# Shaping a minibinder against a DUF2380 domain

A binder for this site on a DUF2380 domain-containing protein from Hyphomicrobiales has to reconcile two kinds of chemistry. The target's strands present leucine, valine and phenylalanine side chains, while lysine, arginine and acidic residues lie among them and in the adjoining loops. Covering nonpolar surface is generally favorable, but taking water away from a charge is costly unless a new partner replaces it.

Target sequence: MTGMNSAKPRVRLAAAGLILAVLLSAPRAEPLPPILAILPLKLLDTSGEPIDQGPEHARRLAAMARGLAEDLDAGGDYRTLLITSETLRARCPDERPDCLLAVAREAGASRVFVGVVHKSSTLILQLFARVADARTGRAALTRDLNFRGDTDEAWRRAGVFLAGQIREAGP

Starting binder, 64 residues: MEKMTEKEMKKKVKEKFGEDYDIYLTDDDKAVLLQKTNDDDGKPKYFKRKVNKKNLIHFLILKQ

In silico complex, binder last:
């Protein structure tokens, strides 16, 4: 009579059931983070300062965009794409909001970042930023940051702080 | 979406910067921002500065 050896198959079945249940109840893969298209940041300079600062400002705007992209990628809540000024000039010469949203969507983004630095005096700057839904244009986040000093360090710190604000708000 | 007219830009500039401000267009990509101030004697003084029109439009949209 060898029918009692079937108890070992039931132990294996129970172990197989635990393995299957663990596999079926395993954490599902997290959805990939949304893609954030980062448009080139703009400068509005109303300071009246007579010194040509164009090259320095262009460098700081580009560095801020790159710093945002690197920070937000490292944070894991976004995958970022830097949109070039060349792309905007070619695709959206008037930079209308509906065209900017379309460029973002065509790049695969569900969110779009827009930012303007306003230099109102030799020392007073503000960073206005928006993260919008690329389909609707509705703001998911709006930030208005004041900073003092038209310097590499002040611009860098403003960008780092903004990235933190975007991470804290979440996708 | 329609391009913002000079009249609309003047209105928004006053809304966002204050009644001491005005603007006029000089070419396709530029605008001149005017700011009325007073000197130390209280006499009116006007500053002009040329700005990028698209950058101004972006600012006006973002600054609610």

The starting model meets the target mainly through the binder's second helix and third strand. All structures and binding changes here are computed by a model that predicts and rates each variant's interface; none is measured. Each round makes one or two swaps in the running best, which at first is the starting binder.

1. The first swap is N55→D in the binder's second helix, where the asparagine rests against target K42 and L43 and hydrogen bonds to the L43 backbone. The calculation disfavors it, and N55 stays. The variant cannot be placed on the target with confidence. Aspartate has nearly the same shape as asparagine but carries a charge and lacks the amide hydrogens, so loss of a hydrogen bond donor is a plausible cause.

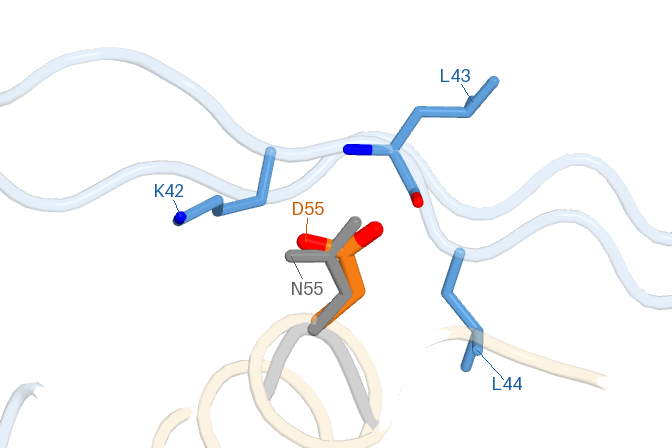
Binder swap N55→D beside target K42, L43 and L44, with the old side chain in gray, the new one in orange and the target's residues in blue. Throughout, dashed lines are the polar contacts of just the one model drawn; the text goes by what most predictions agree on, which may be fewer bonds.

2. L56→F puts an aromatic ring at the next helix position, where the leucine lies against target L44. This is predicted to be damaging, so the starting binder remains the running best. No reliable binding geometry emerges. Both side chains are nonpolar, which suggests that the trouble lies in the ring's size or flat shape.

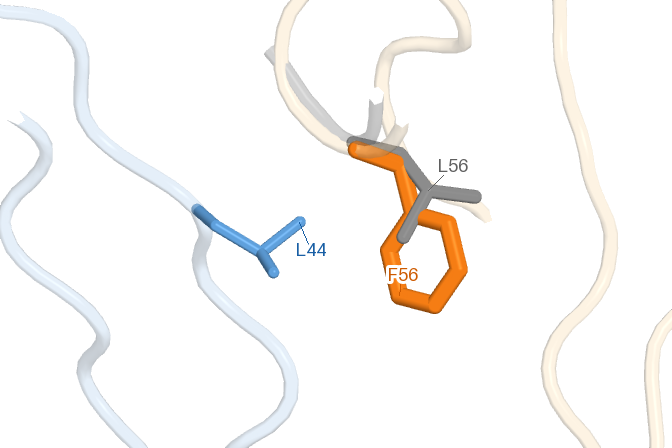
Binder swap L56→F next to target L44.

3. This round combines M1→N and H58→A. The binder's terminal methionine only grazes target R96, while the histidine, in the second helix, contacts target E95 and hydrogen bonds to it. The pair is strongly favored by the calculation and becomes the running best. N1 has no persistent contact, and A58 sits against target K42. A small side chain at 58 may let the helix settle well enough to outweigh the lost hydrogen bond, although this round cannot divide the credit between the swaps.

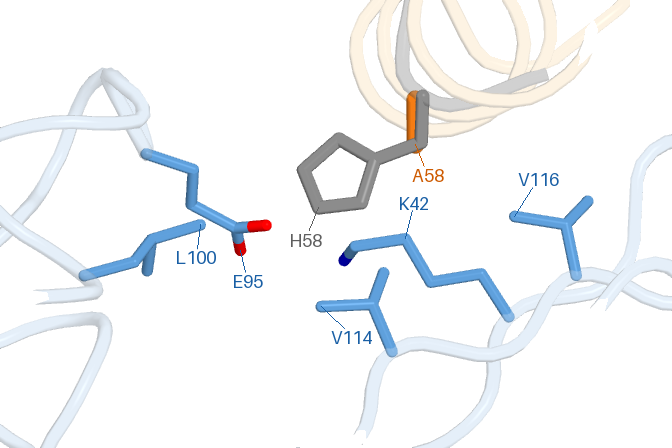
Binder swap H58→A among target K42, E95, L100, V114 and V116.

4. K30→V replaces a lysine in the binder's second strand that has no lasting contact with the target. Predicted binding is essentially unchanged, and the swap is not kept. Valine also stays clear of the target. Elsewhere, binder F17 gains a contact with target T46 and binder R49 loses one with target G48, to no evident net effect.

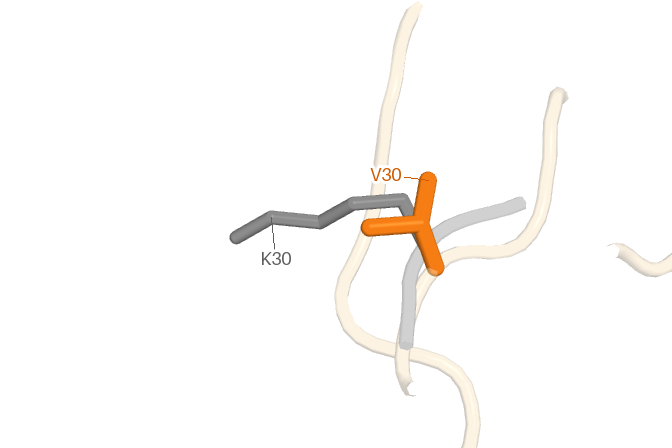
Binder swap K30→V, with no target residue near enough to draw.

5. V51→K and I61→F are made together. The valine, in the binder's third strand, rests on target L44, and the isoleucine, in the second helix, brushes target P97 and R130. The combination is predicted to be severely damaging and is discarded. The model finds no dependable arrangement of the complex. A charge placed against L44 is a reasonable suspect, but the larger side chain at 61 could also contribute.

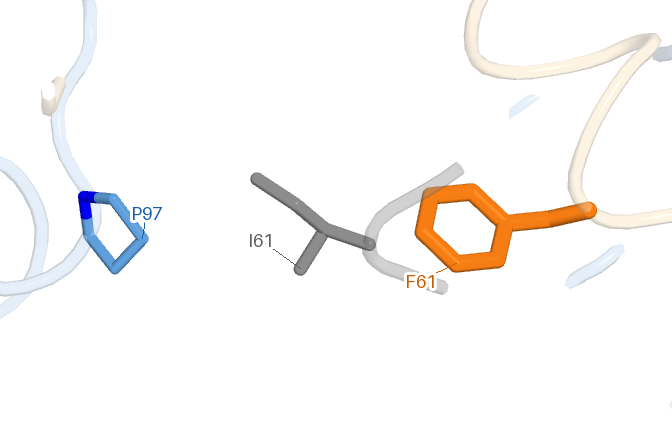
Binder swap I61→F near target P97, with the variant laid onto the earlier design's pose.

6. V51→S changes the same valine alone, again at its contact with target L44. The calculation strongly disfavors the swap, so V51 is retained. Once more the binder's placement is uncertain. Serine is smaller, more polar and less suited to a strand than valine. Together with the lysine variant, this suggests that position 51 needs to offer L44 a nonpolar surface.

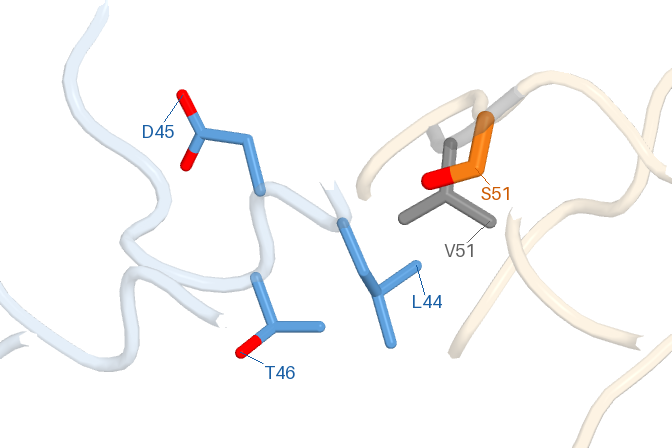
Binder swap V51→S beside target L44, D45 and T46.

7. N1→M restores the original terminal residue, and A58→Y enlarges the helix position. Beforehand, N1 has no regular partner and A58 touches target K42. The variant is disfavored by the calculation, leaving the running best as it was. M1 makes no stable contact, while Y58 reaches target K42, L100, V114 and V116. Touching more residues need not mean a better fit: the ring may hinder the seating of the helix, though its effect is not isolated here.

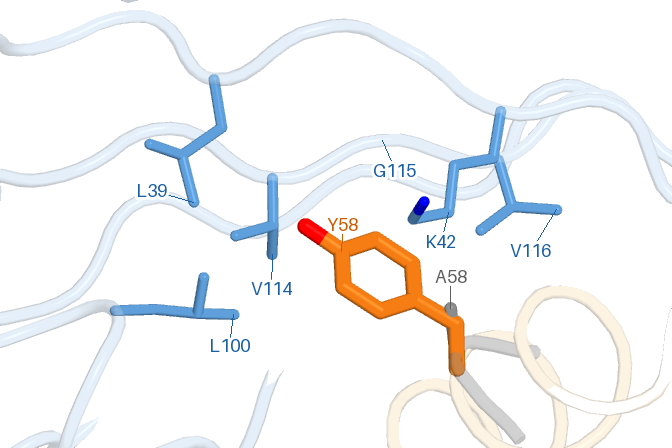
Binder swap A58→Y among target L39, K42, L100, V114, G115 and V116.

8. N55→K and L56→Y alter adjacent helix residues, which between them contact target K42, L43 and L44 and supply the hydrogen bond to the L43 backbone. The predicted damage is large, and neither swap is carried forward. The model cannot settle on a position for the binder. Lysine may lose the backbone bond while bringing a positive charge toward K42, and tyrosine may fit poorly at 56, as proposed for phenylalanine. Either or both could be responsible.

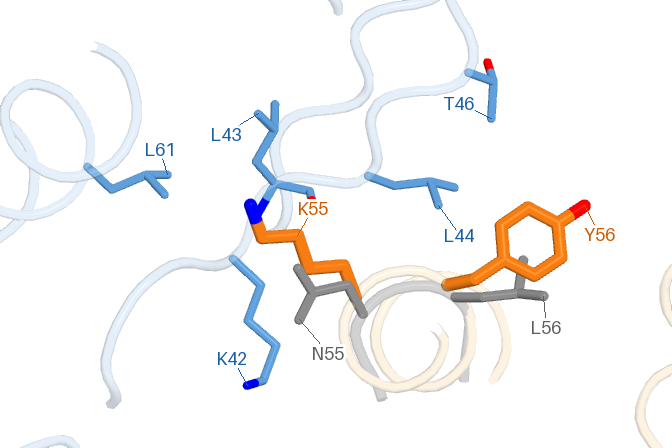
Binder swaps N55→K and L56→Y near target K42, L43, L44, T46 and L61, with the variant laid onto the earlier design's pose.

9. K3→F changes a residue in the binder's opening loop. In the running best, this lysine lies against target R96, placing two positive charges close together. The swap is predicted to be advantageous and joins the running best. F3 contacts both R96 and P97 of the target. The gain probably comes from relieving the repulsion and supplying a flat ring, a good partner for arginine and proline side chains.

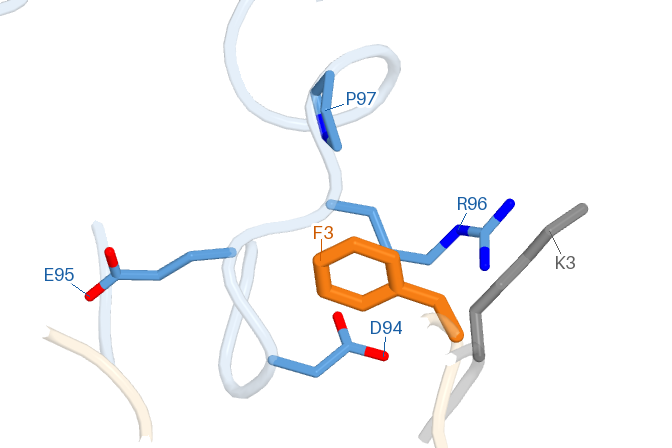
Binder swap K3→F beside target D94, E95, R96 and P97.

10. I61→E introduces an acid where the isoleucine makes only glancing contact with target P97 and R130. The calculation disfavors the change, and I61 stays. Glutamate skims the same residues, with no salt bridge to R130 in the model. These contacts do not explain the loss, but they show that an opposite charge nearby is no guarantee of an ion pair.

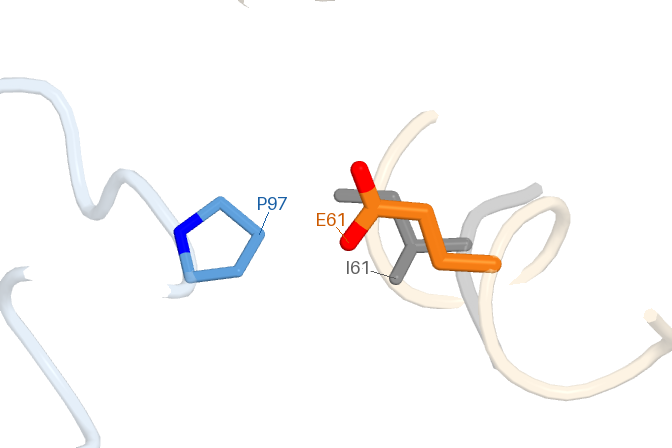
Binder swap I61→E near target P97.

11. N52→P replaces an asparagine in the binder's third strand that has no consistent contact with the target. This swap is favored by the calculation and is carried forward. Proline does not engage the target either, but binder Q64 now rests on target T142. Because proline restricts the backbone, it may steady the short stretch between V51 and the second helix. Such an indirect effect remains an inference.

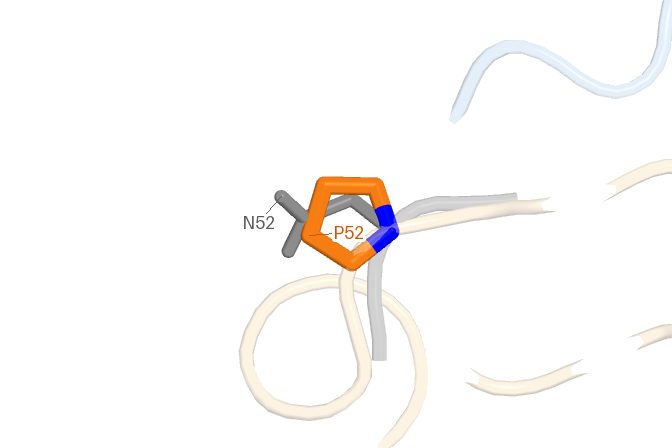
Binder swap N52→P, with no target residue near enough to draw.

12. I61→E is now made in the proline-containing design, where the backbone of I61 hydrogen bonds to target R130. It is again predicted to be damaging and is set aside. E61 keeps that bond, which needs no particular side chain, and binder F3 gains a contact with target D94. The contacts still offer no clear cause; perhaps isoleucine supports the binder's own packing, or the acid is partly shielded from water.

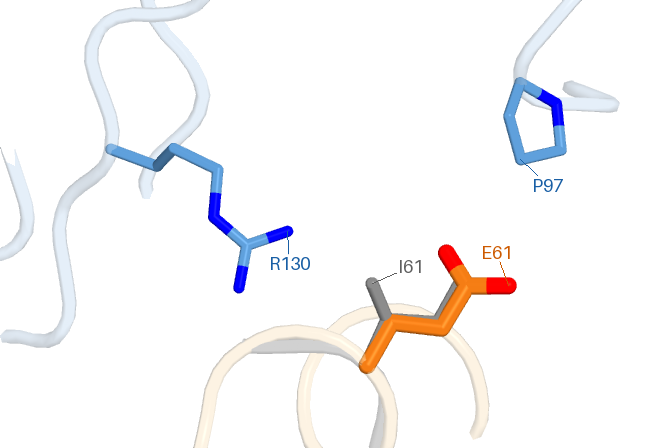
Binder swap I61→E near target P97 and R130.

13. N1→M is made alone, at a terminus that now lightly brushes target R96. The calculation is indifferent, so N1 remains. Methionine lies against target P97, while the contact between binder Q64 and target T142 disappears. This neutral result suggests that position 58 drove the changes in rounds 3 and 7, with the caution that the surrounding design has since changed.

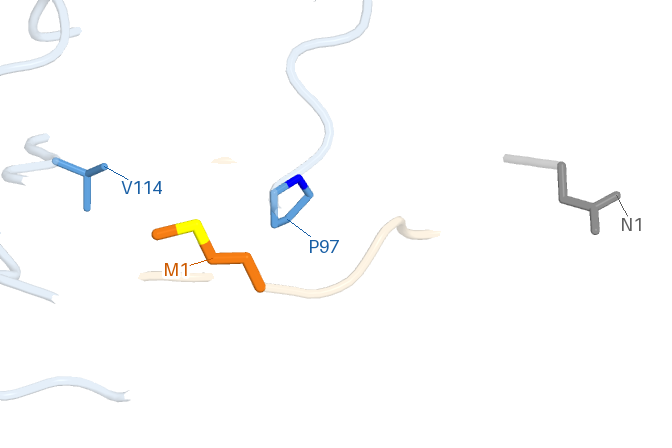
Binder swap N1→M near target P97 and V114, with the old binder laid onto the new pose.

14. K30→Y returns to the second-strand lysine, which still has no steady partner on the target. Tyrosine is predicted to be tolerated, without a gain, and the running best is unchanged. It makes no lasting contact either. Lysine, valine and tyrosine thus behave alike here, as expected of a position outside the interface.

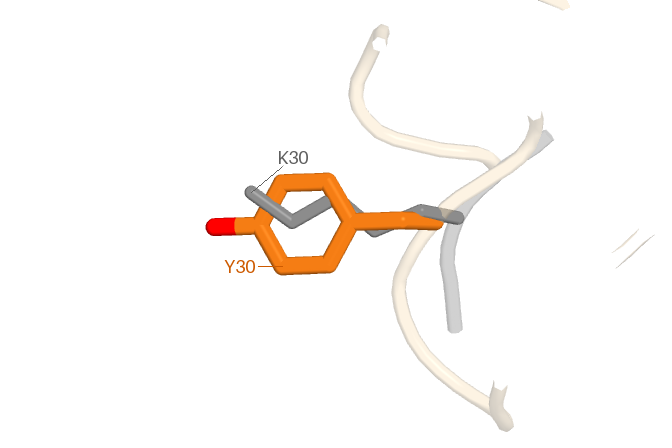
Binder swap K30→Y, with no target residue near enough to draw.

15. I23→A shortens a side chain in the binder's first strand that does not engage the target. Computed binding stays about the same, and I23 is kept. Alanine likewise finds no target partner, which probably accounts for the result. An unchanged interface prediction does not establish that the binder's fold is equally stable.

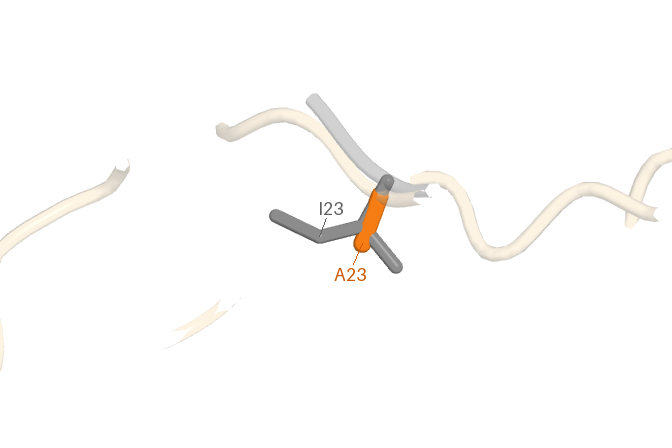
Binder swap I23→A, with no target residue near enough to draw.

16. Q35→E adds a negative charge to the binder's second strand, at a glutamine with no sustained target contact. The swap is predicted to be neutral and is not adopted. Glutamate remains unengaged, and binder R49 loses its contact with target G48. That contact also lapses without a net penalty in round 4, so it appears to contribute little.

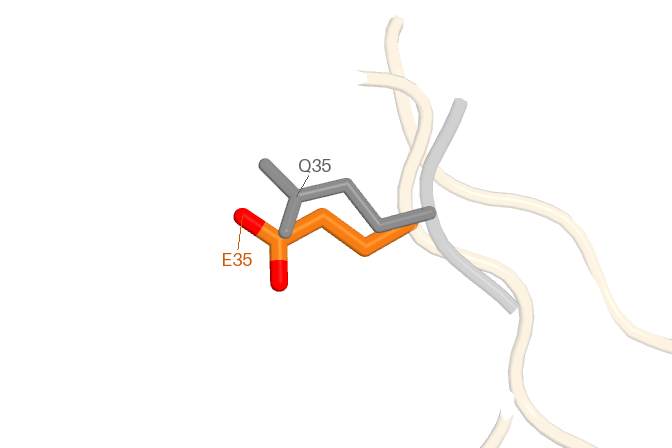
Binder swap Q35→E, with no target residue near enough to draw.

17. L56→F is repeated in the running best, where the leucine still rests on target L44. This time the calculation disfavors it strongly, and L56 stays. As before, no trustworthy placement results. The gains made elsewhere do not rescue the swap, supporting the inference that an aromatic ring fits this position less well than leucine.

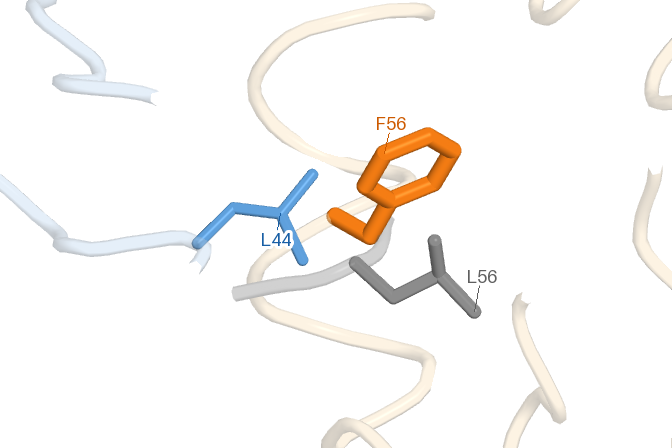
Binder swap L56→F next to target L44.

The best design overall is the one from round 11. It carries M1→N, K3→F, N52→P and H58→A, has a confidently modelled interface, and is predicted to bind far better than the starting binder.

Final binder: NEFMTEKEMKKKVKEKFGEDYDIYLTDDDKAVLLQKTNDDDGKPKYFKRKVPKKNLIAFLILKQ

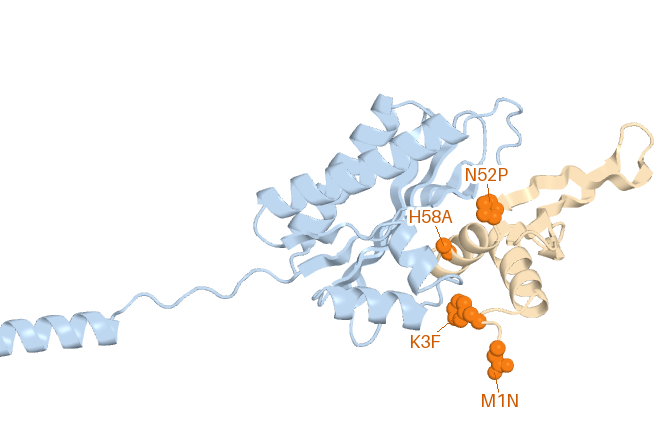
The whole final complex, with the target in pale blue, the binder in pale orange and the side chains that differ from the start as orange spheres.

The predictions favor a binder that meets target L44 with modest aliphatic side chains, valine at 51 and leucine at 56, and offers the target L43 backbone a neutral amide at 55. Binder F59 and L62 extend the nonpolar contact across the target's strands, F59 over L44, H118 and F128, and L62 over V114, G115, V116, F128 and R130. Binder R49 hydrogen bonds to the backbone of target T46, and binder K54 forms a salt bridge with target E95. Positions 49, 54, 59 and 62 are never swapped, so their roles rest on modelled contacts alone.

Around this center, the calculation favors an aromatic ring over a positive charge at 3, facing target R96 and P97, along with proline at 52 and probably a small residue at 58. Positions 1, 23, 30 and 35 tolerate the swaps tried. The predictions argue against aromatic rings at 56, polar side chains at 51, charges at 55 and glutamate at 61, and more tentatively against bulk at 58.